# Shaping a minibinder for bacterial ribonuclease HII

The target is bacterial ribonuclease HII: MWQFEHNAKALGYKIIAGVDEAGRGPLAGPVVSAAVILPQDFFCEGINDSKKLSKKKRDALFPRIMENALAVSTGLASHHEIDDINILRASLLSMKRAVENLSSLPGSPVPDLLLIDGKFTLDMDIHQSAIVRGDSKSISIAAASIIAKVTRDTIMKELHETYPAYNFVRHKGYPTKAHKQAILKHGPCPVHRLTFRGVKEVLHAR

The starting minibinder is: MHVDFKKWSSAARRLFLIAQQWVAEIQRLKRKLKKDPDNKGLQTALFDAKFMLRAFPDKFRETVGPGNIEQNETLKKLEGEA

Co-folded model of the target and the binder:
Amino acid sequence: MWQFEHNAKALGYKIIAGVDEAGRGPLAGPVVSAAVILPQDFFCEGINDSKKLSKKKRDALFPRIMENALAVSTGLASHHEIDDINILRASLLSMKRAVENLSSLPGSPVPDLLLIDGKFTLDMDIHQSAIVRGDSKSISIAAASIIAKVTRDTIMKELHETYPAYNFVRHKGYPTKAHKQAILKHGPCPVHRLTFRGVKEVLHAR
Amino acid sequence: MHVDFKKWSSAARRLFLIAQQWVAEIQRLKRKLKKDPDNKGLQTALFDAKFMLRAFPDKFRETVGPGNIEQNETLKKLEGEA
């Protein structure tokens, strides 16, 4: 999974950050992004496509990335921002914020290349490569995807404690049958994405 | 806040620094809200920043364990700055 990083170094880039988001599909809560800079000697057995990793494997990899990365940062875009500017733009905004926060950490190296999961680059004056399914192709993006996913899952656990009727701890806000039934029974809660299918129809029917 | 990380694992130090960044963001948003208290965008940003702050202290406590009284008290002081 080092091909993109090795190719970037061959082209003269020295400080490479992987960037990814979590939480585009859920009906509730923020989209969360991470930016990660890995050392050249980074080894993490089992780091792979974050979407195919079990919760147990992600939870085991998270502290190893935190221990061994050169830099880790996060950013988010709220459910309110998602409703205001749409999920694609909110995802890009959360990734931009993660990269900005990376540069603000004490002793953090400044990246000269971003490897970004997906089709689109960020509105930033940094060289960038968008990589479709990048979390399965780039070790740096895979690390970022794990940080973003575990962080967002923790946020959804906290939101479950505030709004227990929806069981966010289990489905993380994704549109499961149980989640949709809870929205029909109770209506949306304050962190629901009001413009999303499965939520807006409940608002329209009222 | 200044912290001597000499005895800290890299994971503990990194989790603390990320939490510190979110404390600083909360403080910045609170100052902006004092000047513009009805700004719904700032209100929402503050709400979200508080959840990000809570996420990283939870991971910190898992990483250092309850027996590390000094590091956990340092985190508690940081949380109180928000």
């Amino acid at each position: 999974m080092w091909q993109f990083e090795h190719n970037a170094k061959a082209l003269g880039y020295k400080i490479i950050a992987g960037v990814d988001e979590a939480g585009r599909g859920p009906l509730a809560g923020p989209v969360v992004s991470a930016a990660v800079i890995l050392p050249q000697d980074f080894f993490c057995e089992g780091i792979n496509d974050s979407k195919k990793l079990s919760k147990k494997k992600r939870d085991a990899l998270f502290p190893r990335i935190m221990e061994n990365a050169l830099a880790v940062s996060t950013g988010l875009a709220s459910h309110h921002e998602i409703d205001d500017i749409n999920i694609l733009r909110a995802s890009l905004l959360s990734m931009k914020r993660a990269v900005e926060n990376l540069s603000s950490l004490p002793g953090s190296p400044v990246p000269d290349l971003l490897l970004i999961d997906g089709k689109f680059t960020l509105d930033m004056d940094i060289h960038q490569s968008a990589i479709v399914r990048g979390d399965s192709k780039s070790i740096s993006i895979a690390a970022a995807s794990i940080i973003a996913k575990v962080t967002r899952d923790t946020i959804m656990k906290e939101l479950h404690e505030t709004y227990p009727a929806y069981n966010f701890v289990r489905h993380k806000g994704y549109p499961t049958k149980a989640h949709k039934q809870a929205i029909l029974k109770h209506g949306p809660c304050p962190v629901h994405r009001l413009t999303f299918r499965g939520v807006k129809e409940v608002l329209h029917a009222r | 806040m200044h912290v001597d990380f000499k005895k800290w694992s890299s994971a503990a130090r990194r989790l603390f620094l990320i939490a510190q960044q979110w404390v600083a963001e909360i403080q910045r948003l609170k100052r902006k809200l004092k000047k513009d208290p009805d700004n719904k965008g700032l209100q929402t940003a503050l709400f979200d920043a508080k959840f990000m702050l809570r996420a990283f202290p939870d991971k910190f406590r898992e990483t250092v364990g309850p027996g590390n009284i000094e590091q956990n008290e340092t985190l508690k002081k940081l949380e109180g700055e928000a």

Every structure and binding outcome described here comes from computational prediction rather than measurement.

## The binder's second and third helices

What does T74A, in the binder's third helix, mean for target engagement? Engagement is predicted to weaken. The binder's Thr74 has no stable contact with the target, yet with alanine there the complex cannot be modelled reliably. The contacts do not explain this. The starting design remains the reference, the best design so far, on which each trial builds.

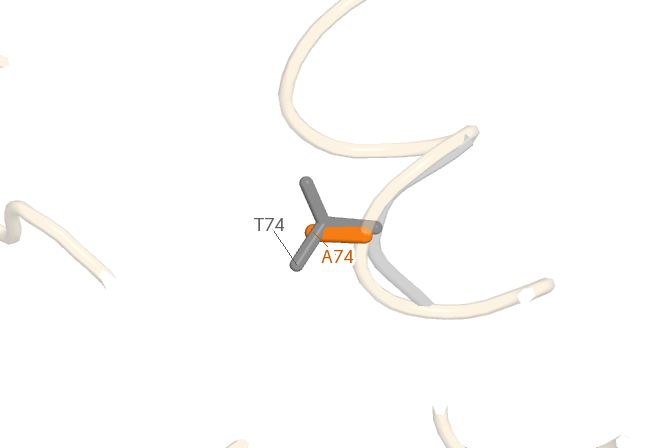
T74A overlaid on the earlier pose, with the old side chain gray and the new one orange; target residues, blue in other close-ups, are too distant to appear. Here and below, any dashes link polar atoms that lie close in one sampled model; the discussion ignores those that don't recur across predictions.

Would D48Y, in the second helix, hurt how the binder sticks? No, it is predicted to help greatly. Asp48 rests against the target's Leu76 and Ser78. Tyrosine keeps those contacts, reaches Pro30 and His79, and hydrogen-bonds to His79. Its ring probably covers this partly nonpolar patch better than a short, charged side chain can. D48Y joins the reference.

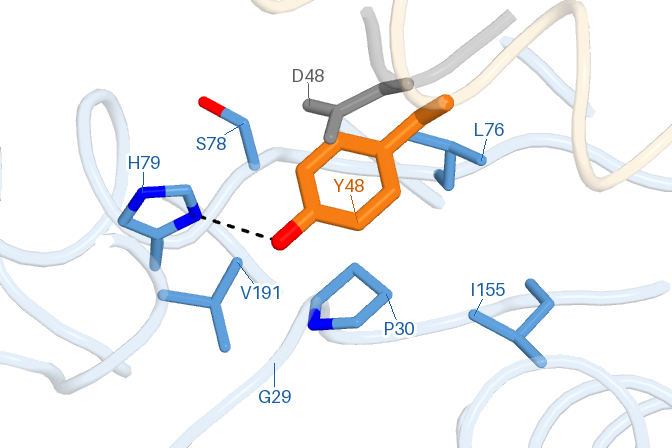
D48Y among the target's Pro30, Leu76, Ser78 and His79.

Would a variant with R54K and A55Y, both in the second helix, bind less well than the reference? Yes, far less well in the prediction. Lys54 preserves the salt bridge to the target's Glu158, while Tyr55 keeps alanine's contact with Thr154 and adds Phe62. Other contacts shift, and the binder's Phe47 leaves the target's Val191. The bulky ring may displace the binder, but this trial cannot separate the mutations, and neither is kept.

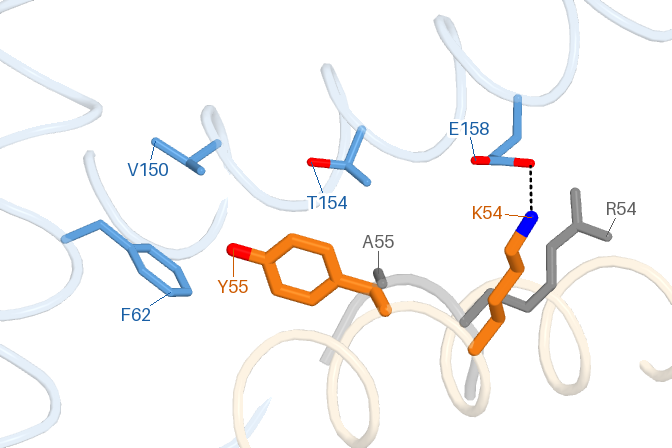
R54K and A55Y near the target's Phe62, Thr154 and Glu158.

## Where the first and second helices meet the target

How does A11Y, in the first helix, alter recognition of the target? Predicted recognition worsens sharply. Ala11 nestles against the target's Met66 and Glu67, and its backbone hydrogen-bonds to Glu67. Tyrosine also reaches Pro63 but loses that bond, suggesting that a large side chain prevents a close approach. Alanine stays.

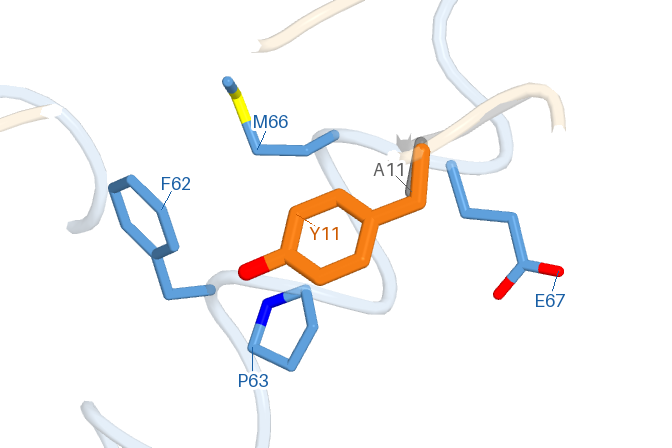
A11Y beside the target's Pro63, Met66 and Glu67.

Is there any binding penalty from A55I? None; the prediction is a large bonus. Ala55 touches only the target's Thr154, whereas isoleucine extends to Ile155 as well. A branched hydrocarbon plausibly fills the space against this target helix and buries more nonpolar surface. The reference now carries D48Y and A55I.

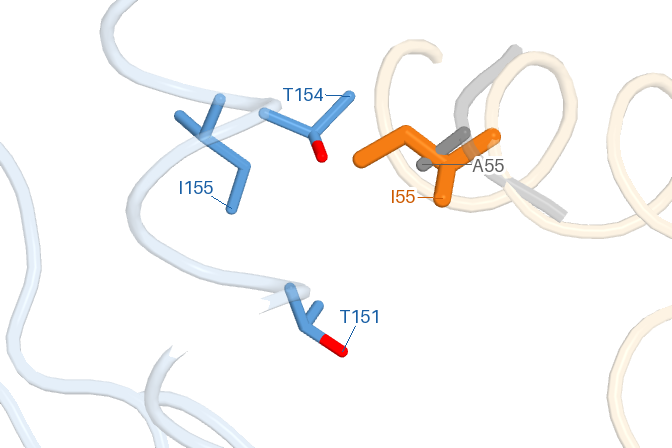
A55I facing the target's Thr151, Thr154 and Ile155.

How do L15P in the first helix and K40R in the second affect the favourability of binding? Computed favourability falls steeply. Pro15 still meets the target's Met66, and Arg40, like lysine, only grazes His80. However, the binder's Ser10 loses its contact with the target's Glu67, and Ala11 loses its backbone bond to that residue. Proline may distort the helix, although it is not tested alone. Both mutations are dropped.

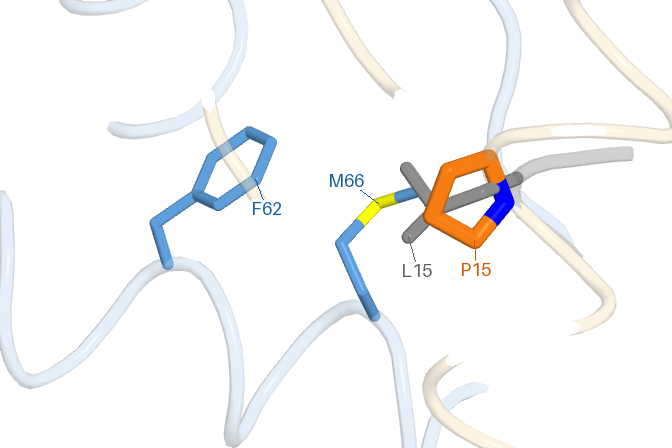
L15P next to the target's Phe62 and Met66.

## The binder's position 14 and the target backbone

What consequence does R14V have for engagement? Much weaker engagement is expected. From the first helix, Arg14 hydrogen-bonds to the target backbone at Met66, Ala69 and Leu70, and also lies along Ala71 and Val72. Valine still touches Met66 and Val72, but its side chain cannot donate hydrogen bonds, which probably accounts for the loss. The reference is unchanged.

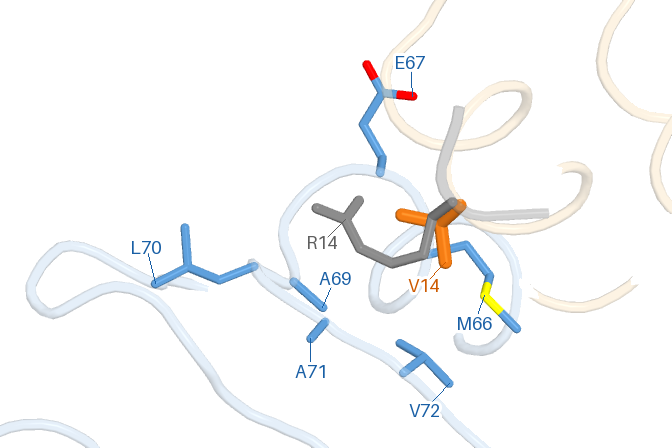
R14V with the target's Met66, Ala69, Leu70 and Val72.

Would R14D loosen the binder's hold? Yes, it is predicted to do so severely, and it is set aside. No dependable bound arrangement emerges, so the new contacts are unknown. Aspartate would likely present a negative charge to backbone carbonyl oxygens that call for a hydrogen-bond donor.

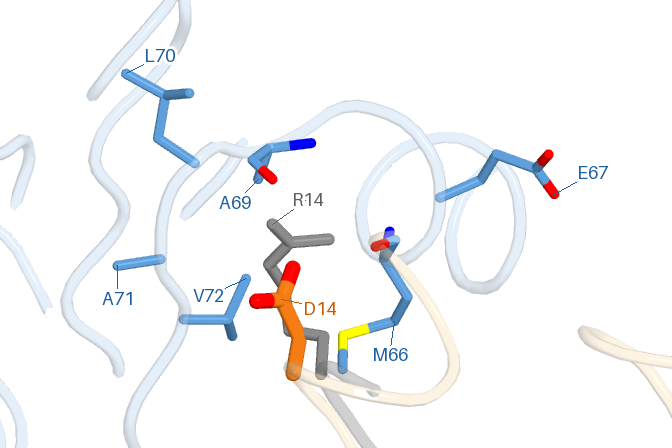
R14D alongside the target's Met66, Glu67, Ala69 and Leu70.

Would pairing R14Y with F51W, in the second helix, give poorer binding than the reference? Yes, predicted binding is far poorer. The mutations replace both the backbone-binding arginine and a ring that lies on the target's Glu158 and Leu159. Either new aromatic group might fit badly, but the binder's placement is too uncertain to say which. Neither is retained.

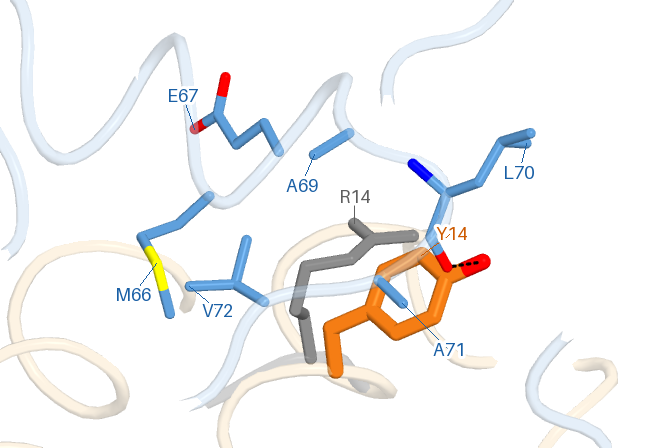
R14Y near the target's Met66, Leu70 and Val72.

## Around the target's His80, Glu67, Val191 and Thr151

Does K40H change how the binder recognises the target? Modelled recognition is about the same. Lysine and histidine both merely brush the target's His80, so this position seems to contribute little. The reference keeps Lys40.

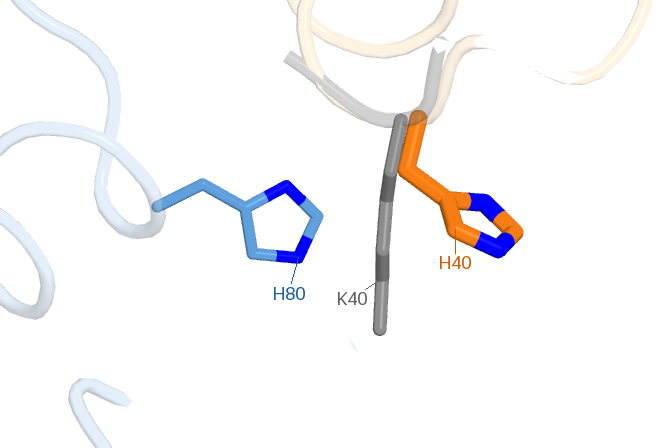
K40H beside the target's His80.

Does A11T carry a binding cost? Yes, a penalty is predicted. Threonine makes only glancing contact with the target's Pro63, Met66 and Glu67, without alanine's snug packing or backbone hydrogen bond. Even a modest branched side chain appears too large here, so Ala11 stays.

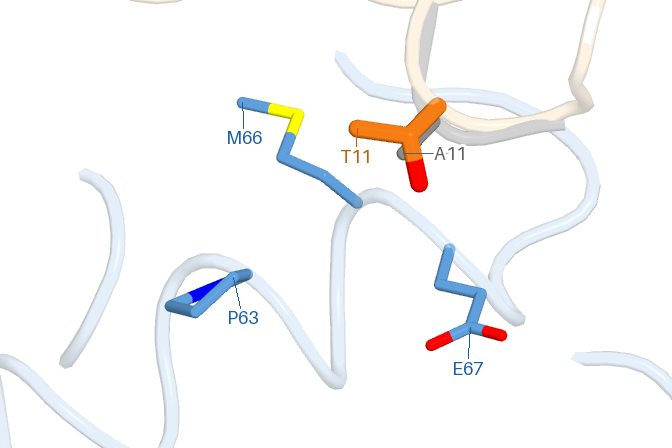
A11T facing the target's Pro63, Met66 and Glu67.

What happens to the favourability of binding with F47I, in the second helix? It goes down in the prediction. Phe47 reaches the target's Leu159 and Val191, while isoleucine makes no lasting contact. The binder's Tyr48 picks up Leu159, but that apparently cannot replace the reach of the missing ring. Phe47 is kept.

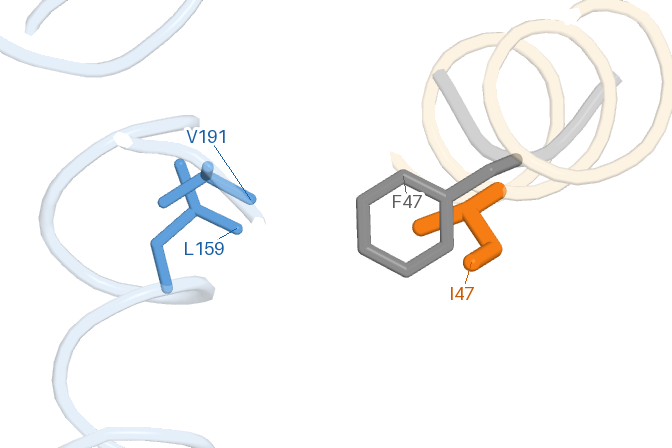
F47I with the target's Leu159 and Val191.

How does engagement respond to F56Y, further along that helix? Little change is predicted. Phe56 sits against the target's Thr74 and Thr151. Tyrosine keeps both, touches Phe62 and hydrogen-bonds to Thr151. The new bond may only repay the cost of removing the hydroxyl from water, and the mutation is not adopted.

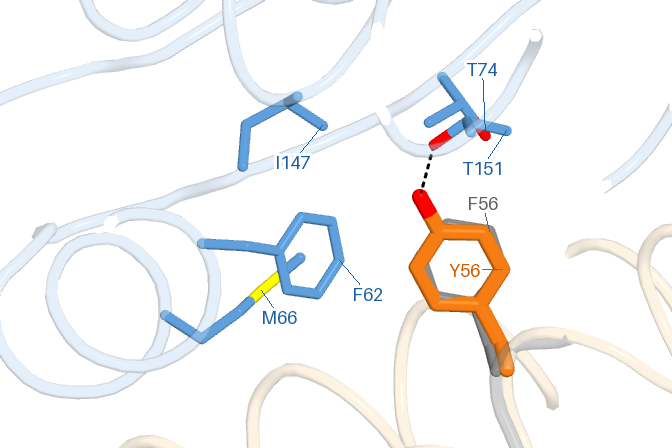
F56Y among the target's Phe62, Thr74 and Thr151.

## Polar and nonpolar contacts along both binding helices

Would R14E together with F51D hurt how the binder sticks? Yes, it is predicted to hurt greatly, and no convincing complex results. Glutamate cannot donate Arg14's hydrogen bonds, while Asp51 would replace a packing ring with a negative charge near the target's Glu158. Either or both could be responsible, and the pair is discarded.

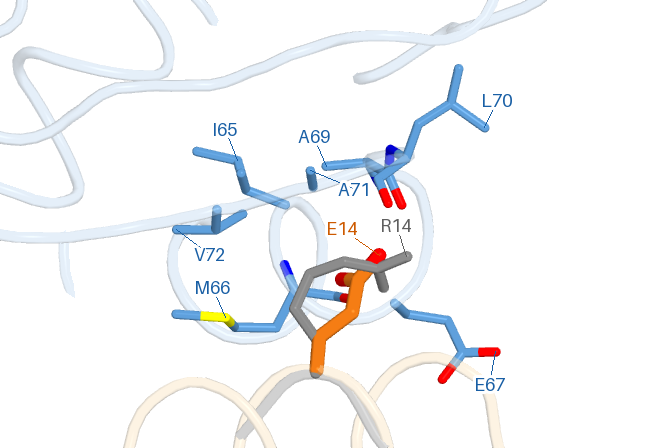
R14E overlaid on the earlier pose, near the target's Met66, Glu67, Ala69 and Leu70.

Would the F47S variant bind less well than the reference? Yes, it is expected to bind far less well, and its position on the target is uncertain. Small, polar serine presumably cannot cover the target's Leu159 and Val191 as phenylalanine does. As with isoleucine, this points to a need for nonpolar reach, and Phe47 remains.

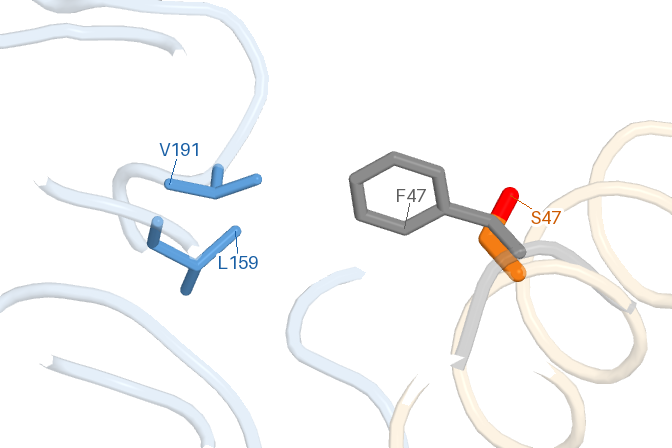
F47S overlaid on the earlier pose, beside the target's Leu159 and Val191.

How does S10R, in the first helix, alter recognition? Predicted recognition is essentially unchanged. Ser10 already touches the target's Glu67, and arginine adds a salt bridge and a hydrogen bond to that residue's backbone. Competition from water and the cost of ordering a flexible side chain may cancel the gain. The reference keeps serine.

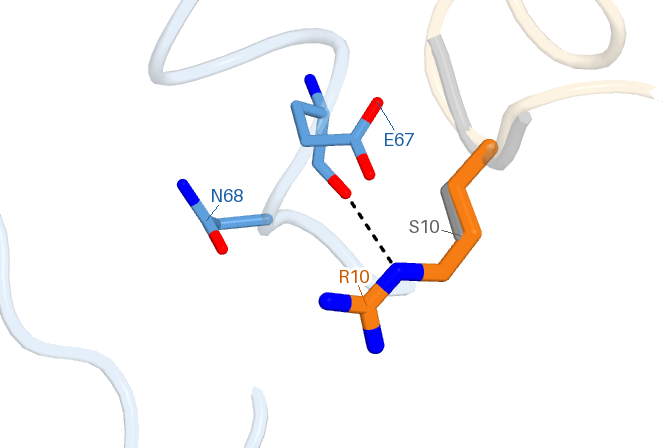
S10R next to the target's Glu67 and Asn68.

Any binding penalty from A11E? Yes, a large one is predicted. Glutamate gives up alanine's contacts with the target's Met66 and Glu67, and the binder's Arg14 loses its bond to the Met66 backbone. Extra bulk is again the likely problem, perhaps compounded by repulsion from Glu67. The mutation is dropped.

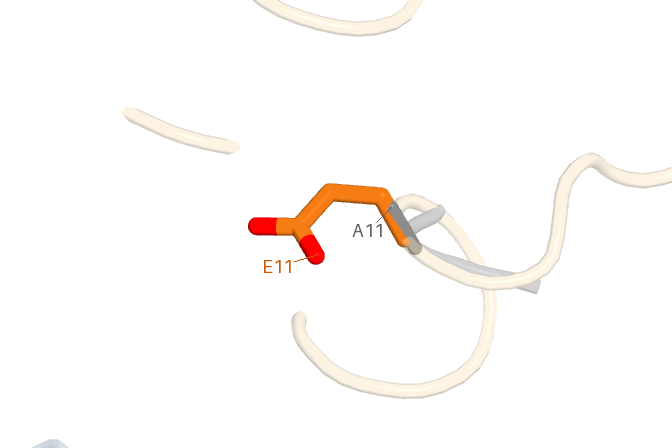
A11E with the old binder overlaid on the new pose and no target residue near enough to draw.

How do R14N and R54K together affect the favourability of binding? Computed favourability goes up. Asn14 gives up arginine's packing but still hydrogen-bonds to the target backbone at Met66 and Ala69, while the binder's Arg13 takes over the bond to Leu70. The binder's Ala11 gains a backbone-to-backbone bond with Met66, and Lys54 maintains the packing and salt bridge with the target's Glu158. A compact amide may let the first helix settle closer, but neither mutation is tested alone. Both are carried forward.

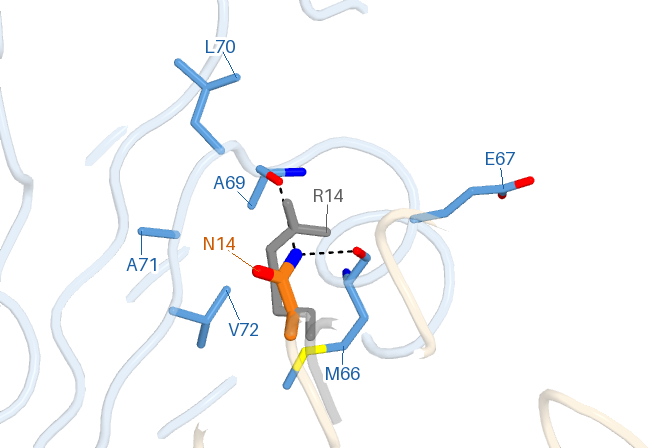
R14N with the target's Met66, Ala69 and Leu70.

## The whole interface

The best design carries R14N, D48Y, R54K and A55I. Its interface is modelled with confidence, and it is predicted to bind far better than the start.

Its sequence is: MHVDFKKWSSAARNLFLIAQQWVAEIQRLKRKLKKDPDNKGLQTALFYAKFMLKIFPDKFRETVGPGNIEQNETLKKLEGEA

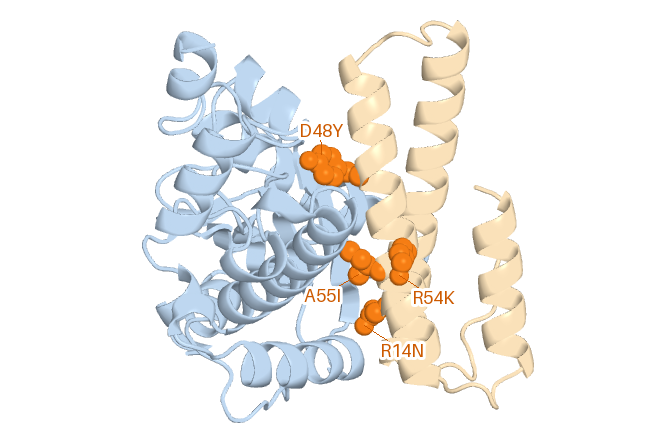
The final complex, with the target pale blue, the binder pale orange and the side chains that differ from the start as orange spheres.

On the binder's first helix, the predictions favour a close approach to the target's Met66 to Leu70 stretch. That means a small residue, alanine, at position 11 and a well-placed hydrogen-bond donor at 14, either arginine or, alongside Lys54, asparagine.

On the second helix, they favour nonpolar coverage with well-matched polar groups: Phe47 against the target's Leu159 and Val191, Tyr48 spanning Pro30 and Leu76 while bonding to His79, Ile55 against Thr154 and Ile155, and a positive charge at 54 facing Glu158. The binder's Leu15, Ile18, Trp22, Phe51 and Met52 also pack into the interface, though no trial isolates their contributions. Position 56 accepts phenylalanine or tyrosine.

The predictions argue against bulk at 11, valine or acidic residues at 14, shorter side chains at 47 and, tentatively, proline within the first helix. Added polar contacts at 10 and 56 bring no clear predicted gain.